# Designing a helical minibinder against a DUF2188 protein

A tryptophan marks this site on the target, a DUF2188 domain-containing protein from Actinomycetota. With nearby leucines and a methionine, it forms a hydrophobic patch between a helix and a loop.

Target sequence: MWHWTCHDESGAEVEAPDLVKGQSFPNQSDAETWLGQSWREIRDAGVASVSLHEQGRHVYGPMSLSPAQD

Starting binder, 86 residues: DSLLQEIAFNRFIEKMEELVRTLKRDIRGMDEDEKREVYEEILEKVRQIFQRYIELFEKLGDEEMIQRVQQQFLFFIQKLAEILNQ

Here is the predicted structure of the unmutated complex.
Amino acid sequence: MWHWTCHDESGAEVEAPDLVKGQSFPNQSDAETWLGQSWREIRDAGVASVSLHEQGRHVYGPMSLSPAQD
Amino acid sequence: DSLLQEIAFNRFIEKMEELVRTLKRDIRGMDEDEKREVYEEILEKVRQIFQRYIELFEKLGDEEMIQRVQQQFLFFIQKLAEILNQ
């Protein structure tokens, strides 16, 4: 099962907002597709960056939710 | 931050843009299951290219470029998801 963790501007993990909380995915593509659809709402809920995990394994991140920025 | 790293970043963008165009072109006229199969192939290639350029800039120690590549990856997975759902 794949899921996203949420981080603040300092990089510290924060409690996921409701739209992220409890979301898990059977494969990496579903997790990435969902992020592509949802990242603006996740950012607007106060999340600065996200990291991808497969169960307990870190896959990549933190990845900033501000793609139009430097 | 050198000219060579900027050239590499632009090549990363060109590869990603080509994959977006390929998805748009290839899914025309397909049913939903066929679209999903093509989408999965394209997303895997996008992921592999992302990984390759992240590794390149990690070896060069260019943290700014790592962040730029990550930000663009987010933009491209957004674009691919939009195309799939249209």

Structures and binding changes alike are computed predictions, not measurements.

At the start, binder helix 3 lies over target Leu35, Gly36, Trp39, Met63 and Leu65, while helix 2 meets the polar stretch from target Gln28 to Thr33. Each variant is made from the baseline, the best design so far, and compared with it. Residues belong to the binder unless marked as the target's.

## The target helix and its hydrophobic patch

Gln78 to Asn with Ala81 to Gln is predicted to weaken binding greatly. Gln78 hydrogen-bonds to target Trp39 and Arg40, whereas the shorter Asn reaches only target Gly36. Gln81 adds packing against target Gln37, but apparently too little to compensate.

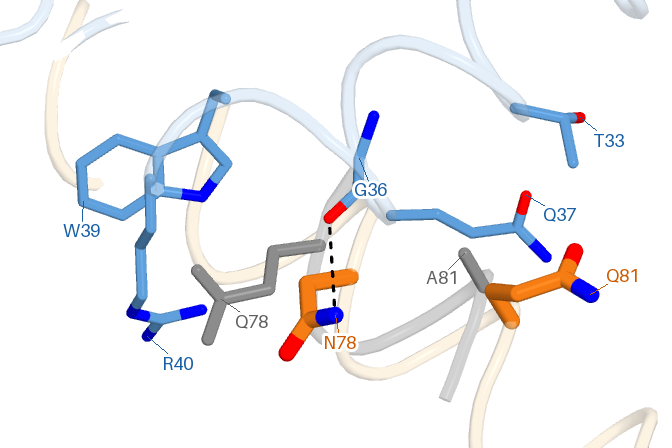
Gln78 to Asn and Ala81 to Gln, with old side chains gray, new ones orange, and target residues including Gln37, Trp39 and Arg40 blue. Each close-up shows one of several predicted models, with close polar atoms joined by dashes; the text follows the consensus of the predictions, so the two can differ.

The modelled interface for Arg47 to Tyr with Gln70 to Glu is worse than the baseline's. Tyrosine rests against target Gln28 and Tyr60 but gives up arginine's salt bridge to target Glu32 and hydrogen bond to target Ser29, a plausible cost. Glu70 still touches target Met63.

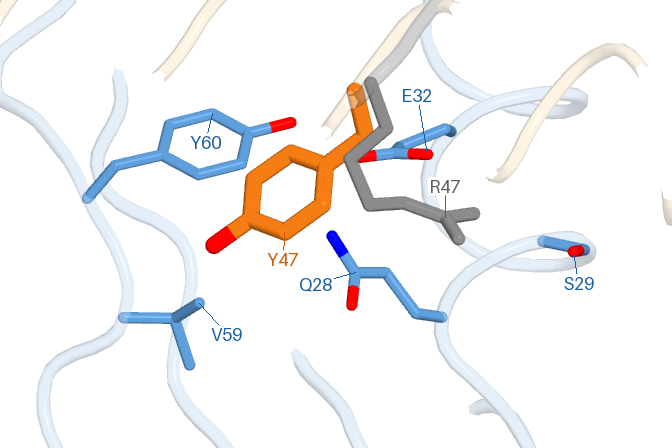
Arg47 to Tyr beside target Gln28, Ser29, Glu32 and Tyr60.

Carrying Glu40 to Arg, Phe73 to Glu and Ala81 to Ile, the binder is expected to attach less firmly. It sits differently, with Ile81 against target Leu35 and Trp39 and position 40 no longer bonded to target Ser29. Glu73 hydrogen-bonds to target Gln28 but brings a negative charge close to target Glu32, which probably repels it.

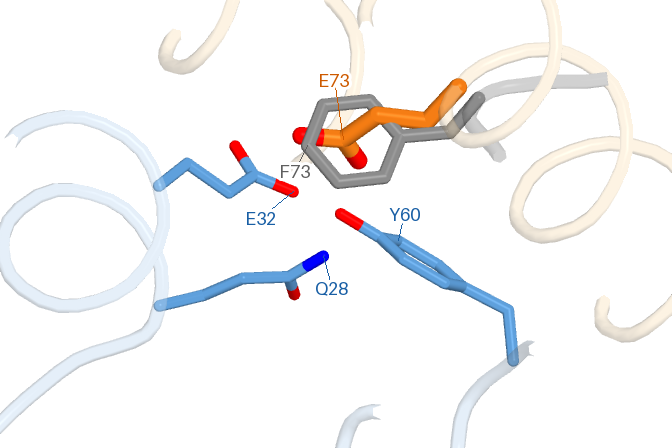
Phe73 to Glu near target Gln28, Glu32 and Tyr60, with the old binder laid onto the new pose.

Gln70 to Val with Leu74 to Val is predicted to weaken binding sharply. The binder cannot be placed reliably, so its new contacts are unknown. Leu74 spans target Leu35, Trp39, Met63, Leu65 and Pro67; valine is shorter and less suited to helices, and may fail to fill that space.

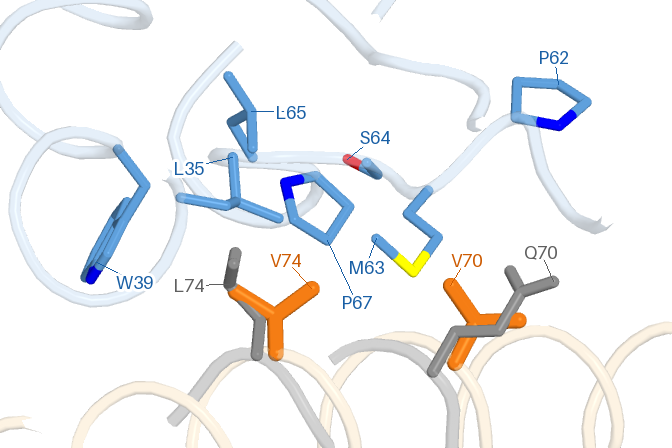
Leu74 to Val and Gln70 to Val with target Leu35, Trp39, Met63 and Leu65.

With Arg36 to Trp, Tyr39 to Lys and Phe50 to Ile, the computed interface is worse than the baseline's. Lys39 takes over the salt bridge to target Asp30 from Arg36. Position 39 leaves target Thr33, however, and position 50 leaves target Tyr60, so the exchange looks like a net loss.

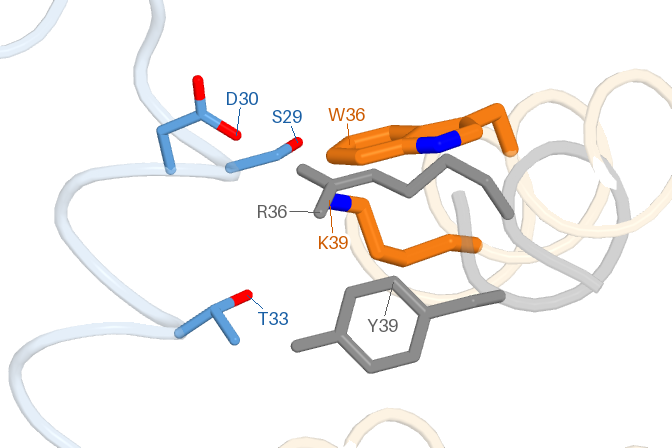
Tyr39 to Lys and Arg36 to Trp opposite target Ser29, Asp30 and Thr33.

Carrying Glu40 to Asp, Arg47 to Tyr and Gln70 to Asp, the binder is expected to hold far less firmly. Asp40 keeps the hydrogen bond to target Ser29, and Asp70 gains one to the backbone of target Ser64. Tyr47 again forfeits the salt bridge to target Glu32, making it a suspect, though both Tyr47 variants also put an acid at position 70.

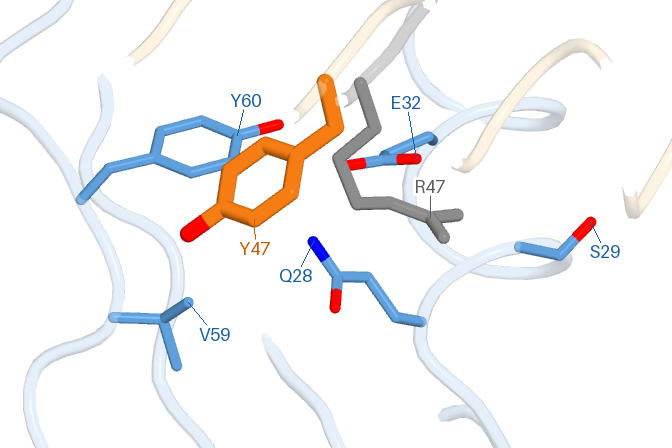
Arg47 to Tyr among target Gln28, Ser29, Glu32 and Tyr60.

Together, Gln71 to Val, Leu74 to Gln and Ile77 to Tyr greatly weaken predicted binding. Val71 stays against target Pro67, and Tyr77 finds hydrogen bonds to target Glu32 and Tyr60. Gln74 loses target Leu35 and Met63 and sets a polar amide in the hydrophobic patch, which may outweigh those gains.

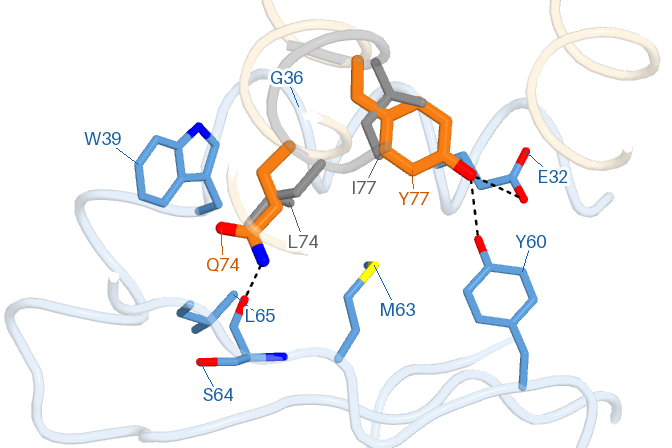
Leu74 to Gln and Ile77 to Tyr with target Glu32, Trp39, Tyr60, Met63 and Leu65.

## The target strand, loop and neighboring helix

The modelled interface for Phe50 to Met with Gln67 to Lys is better than the baseline's. Flexible Met50 preserves the contact with target Tyr60, while Lys67 reaches target Ala68 from a previously unengaged position. Gln70 gains a hydrogen bond to the backbone of target Ser64 and Phe75 meets target Trp39, although some contacts lapse, including Arg47's bond to target Ser29. Wider coverage of the loop may explain the gain. Both changes enter the baseline.

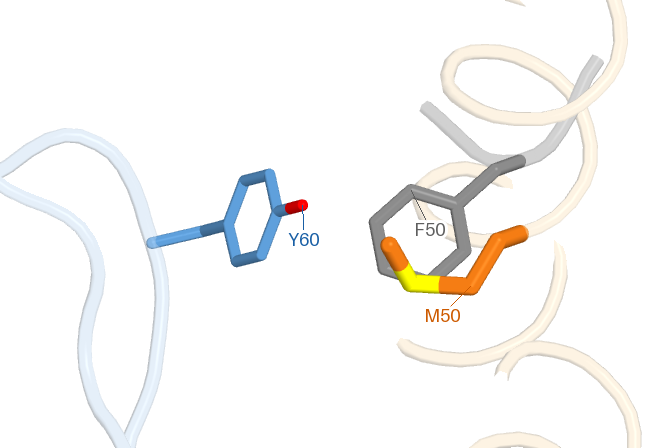
Phe50 to Met beside target Tyr60.

Carrying Gln71 to Pro and Phe75 to Glu, the binder is expected to attach much less firmly. Pro71 still touches target Pro67, but proline lacks a backbone NH and may distort helix 3. Glu75 drops the contact with target Trp39, and Gln70 lets go of the target loop.

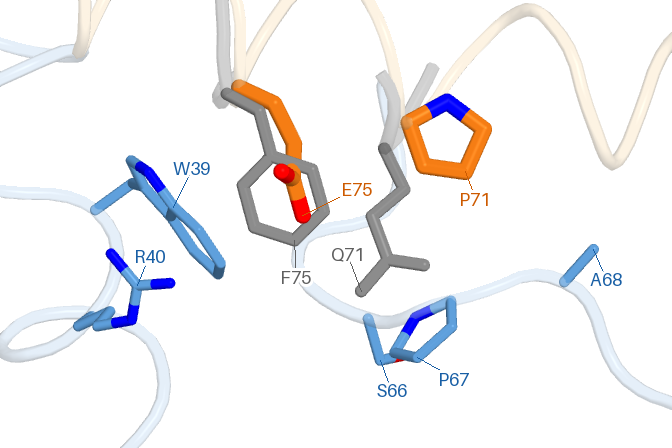
Gln71 to Pro and Phe75 to Glu near target Trp39, Arg40 and Pro67.

Tyr39 to Gln, Met50 to Trp and Gln78 to Phe are together predicted to weaken binding greatly. The first two keep their partners, but phenylalanine cannot reproduce the hydrogen bonds to target Trp39 and Arg40. The binder shifts, perhaps to fit the added bulk, losing Arg36's salt bridge and Gln70's bonds to the backbone of target Pro62 and Ser64.

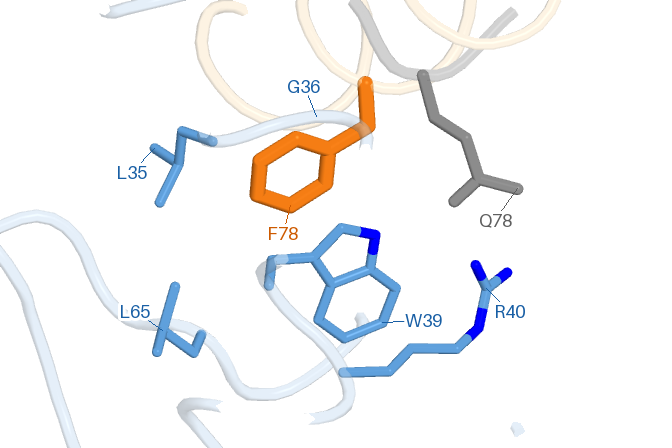
Gln78 to Phe with target Leu35, Gly36, Trp39 and Arg40.

For Leu43 to Tyr with Phe73 to Trp, the computed interface is far worse than the baseline's. Both new rings lie against target Glu32, and Trp73 hydrogen-bonds to target Tyr60. Yet Gln70 loses its bonds to the loop and Gln78 leaves target Gly36, suggesting that the larger side chains disturb the surrounding fit.

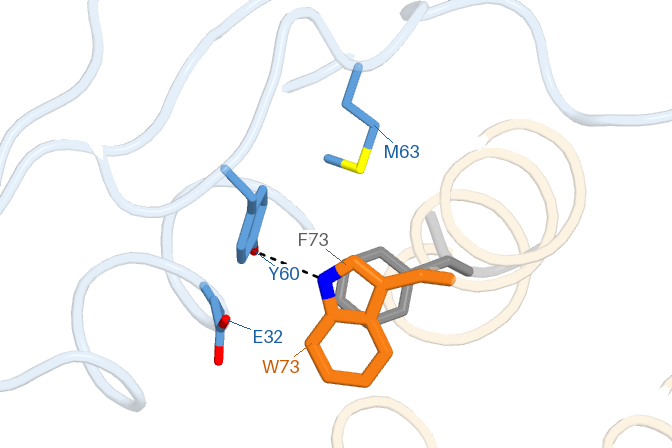
Phe73 to Trp among target Glu32, Tyr60 and Met63.

With Tyr39 to Asn and Leu74 to Trp, the binder is expected to hold much less firmly. Asn39 keeps the hydrogen bond to target Thr33 without the packing. Trp74 touches everything leucine does and more, but the binder shifts, its loop bonds rearrange and Arg36 loses its salt bridge. The indole may be too large for this position.

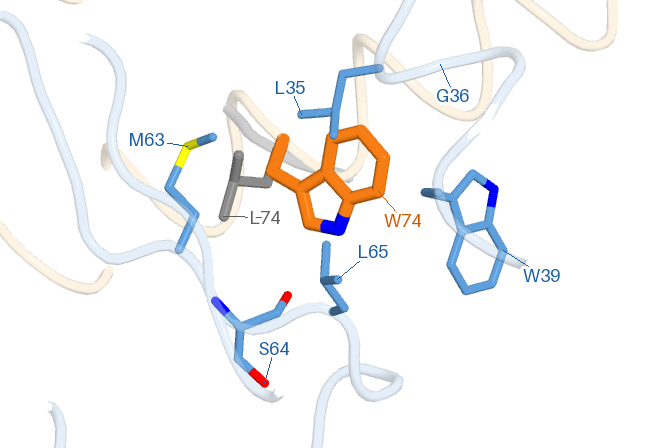
Leu74 to Trp near target Leu35, Trp39, Met63 and Leu65, with the old binder laid onto the new pose.

Gln51 to Leu with Leu74 to Met weakens predicted binding. Position 51 has little to do with the target in either form. Met74 misses target Leu65, while Phe75 leaves target Trp39 and Gln70 loses its loop bonds, so leucine's branched shape may matter as well as its hydrophobicity.

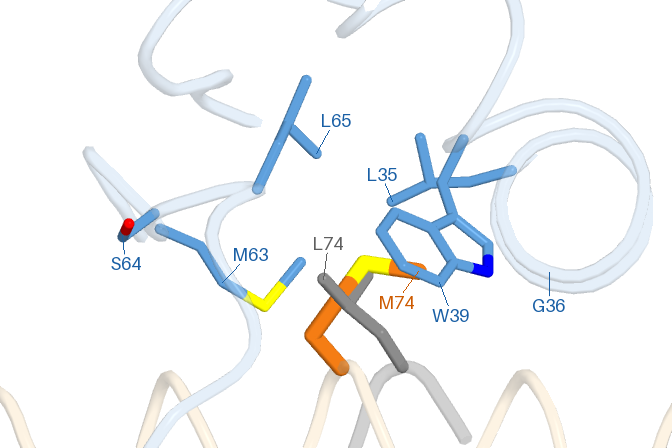
Leu74 to Met with target Leu35, Trp39, Met63 and Leu65.

The modelled interface for Tyr39 to Lys with Gln70 to Trp falls below the baseline's. Lys39 again abandons target Thr33 and merely replaces Arg36 at target Asp30. Trp70 lies against target Tyr60 and Met63, apparently a poor trade for glutamine's hydrogen bonds to the loop backbone.

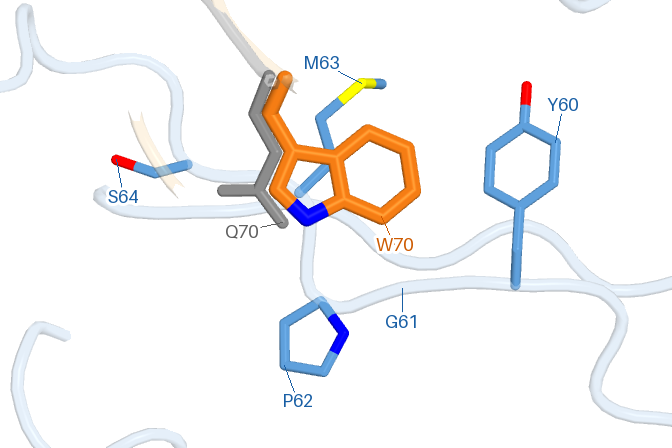
Gln70 to Trp along target Tyr60 to Ser64.

Carrying Tyr39 to Arg and Gln70 to Asn, the binder is expected to attach less firmly. Arg39 bonds to target Thr33 and pairs with target Asp30, but Arg36's bridge disappears, suggesting competition for the same carboxylate. Asn70 seems too short to keep the bonds to target Pro62 and Ser64, although Gln71 gains one farther along the loop.

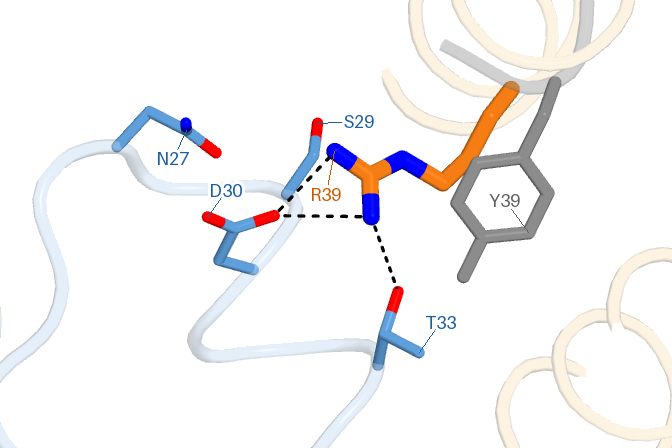
Tyr39 to Arg opposite target Ser29, Asp30 and Thr33.

## The charged residues flanking the patch

Glu40 to Asp with Phe73 to Tyr is predicted to improve binding. Asp40 hydrogen-bonds to target Ser29, which Glu40 only touches in the baseline. Tyr73 keeps target Met63, packs against target Tyr60 and hydrogen-bonds to target Glu32 and Tyr60. A hydroxyl on an otherwise unchanged ring seems well suited to this border between polar and hydrophobic surface. Both changes are carried forward.

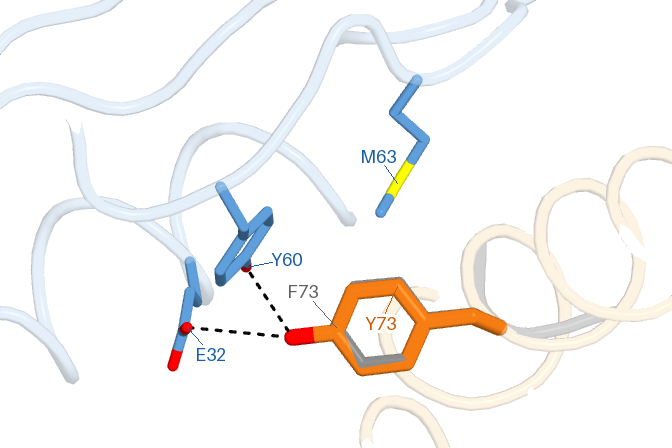
Phe73 to Tyr among target Glu32, Tyr60 and Met63.

For Gln71 to Val, Tyr73 to Phe and Phe75 to Glu, the computed interface is worse than the baseline's. Val71 gains packing, and Glu75 trades contact with target Trp39 for a salt bridge to target Arg40. Phe73 loses the bonds to target Glu32 and Tyr60, which fits a useful role for the hydroxyl without isolating it.

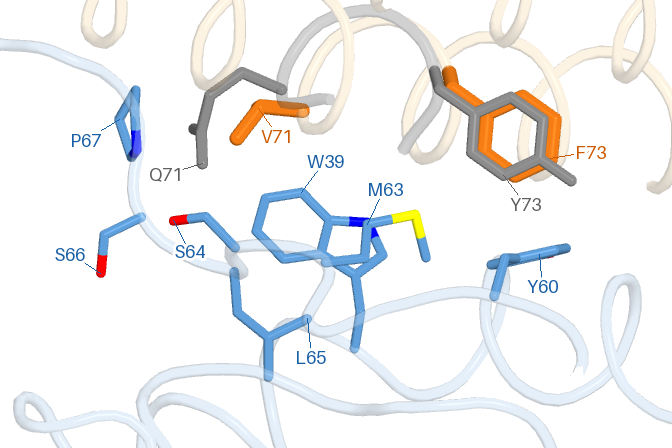
Gln71 to Val and Tyr73 to Phe with target Trp39, Tyr60, Met63 and Pro67.

Carrying Glu64 to Met, Gln70 to His and Gln78 to Glu, the binder is expected to attach more firmly. Met64 newly reaches target Ala68, and His70 stays against target Met63 without glutamine's backbone bonds. Glu78 has glutamine's reach but exchanges its hydrogen bonds for a salt bridge to target Arg40. The charge pair and added packing may outweigh the lost bonds. All three changes join the baseline.

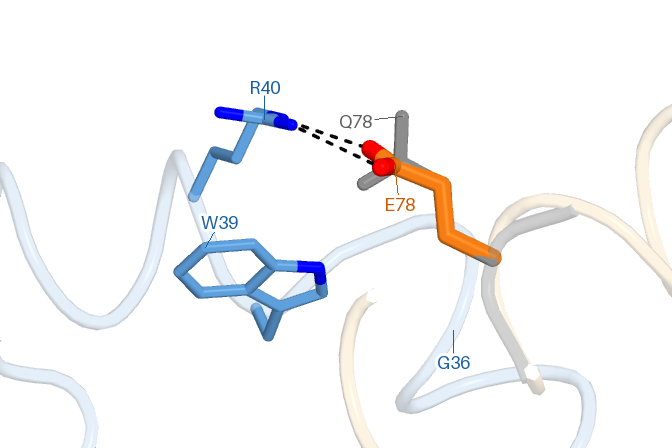
Gln78 to Glu beside target Gly36, Trp39 and Arg40.

Tyr39 to Val with Glu78 to Gln is predicted to weaken binding greatly. Val39 no longer reaches target Thr33, and neutral Gln78 returns to hydrogen bonding in place of the salt bridge with target Arg40. Either loss, or both, could be responsible.

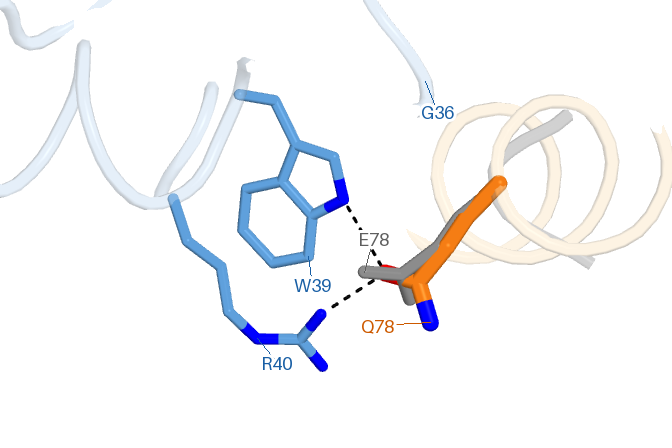
Glu78 to Gln beside target Gly36, Trp39 and Arg40.

## The whole interface

The best design carries Glu40 to Asp, Phe50 to Met, Glu64 to Met, Gln67 to Lys, Gln70 to His, Phe73 to Tyr and Gln78 to Glu. Its interface is modelled with confidence, and its predicted binding is far better than the starting binder's.

Final sequence: DSLLQEIAFNRFIEKMEELVRTLKRDIRGMDEDEKREVYDEILEKVRQIMQRYIELFEKLGDEMMIKRVHQQYLFFIEKLAEILNQ

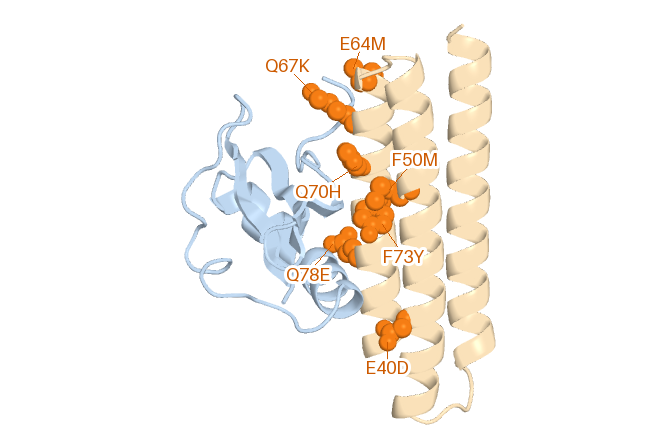
The final complex, with the target pale blue, the binder pale orange and side chains that differ from the start as orange spheres.

Every variant combines changes, so preferences at single positions are inferences. At the center, the predictions favor hydrophobic side chains that fit closely: Leu74 among target Leu35, Trp39, Met63 and Leu65, supported by Phe75 and Ile77. On either side they favor Tyr73, whose hydroxyl reaches target Glu32 and Tyr60, and Glu78, an acid facing target Arg40. Met50 covers target Tyr60, His70 meets target Met63, and the long side chains of Met64 and Lys67 extend the interface to target Ala68.

Along the polar stretch, they favor positive Arg36 and Arg47 opposite target Asp30 and Glu32, with Tyr39 and Asp40 hydrogen-bonding to target Thr33 and Ser29.

The predictions disfavor designs that shrink, enlarge or add polarity to Leu74, put proline in helix 3, place an acid at 73 or 75, replace Arg47 with tyrosine, or put a positive charge at 39. They also disfavor those with tryptophan at 73 or phenylalanine at 78, where new local contacts come with losses elsewhere.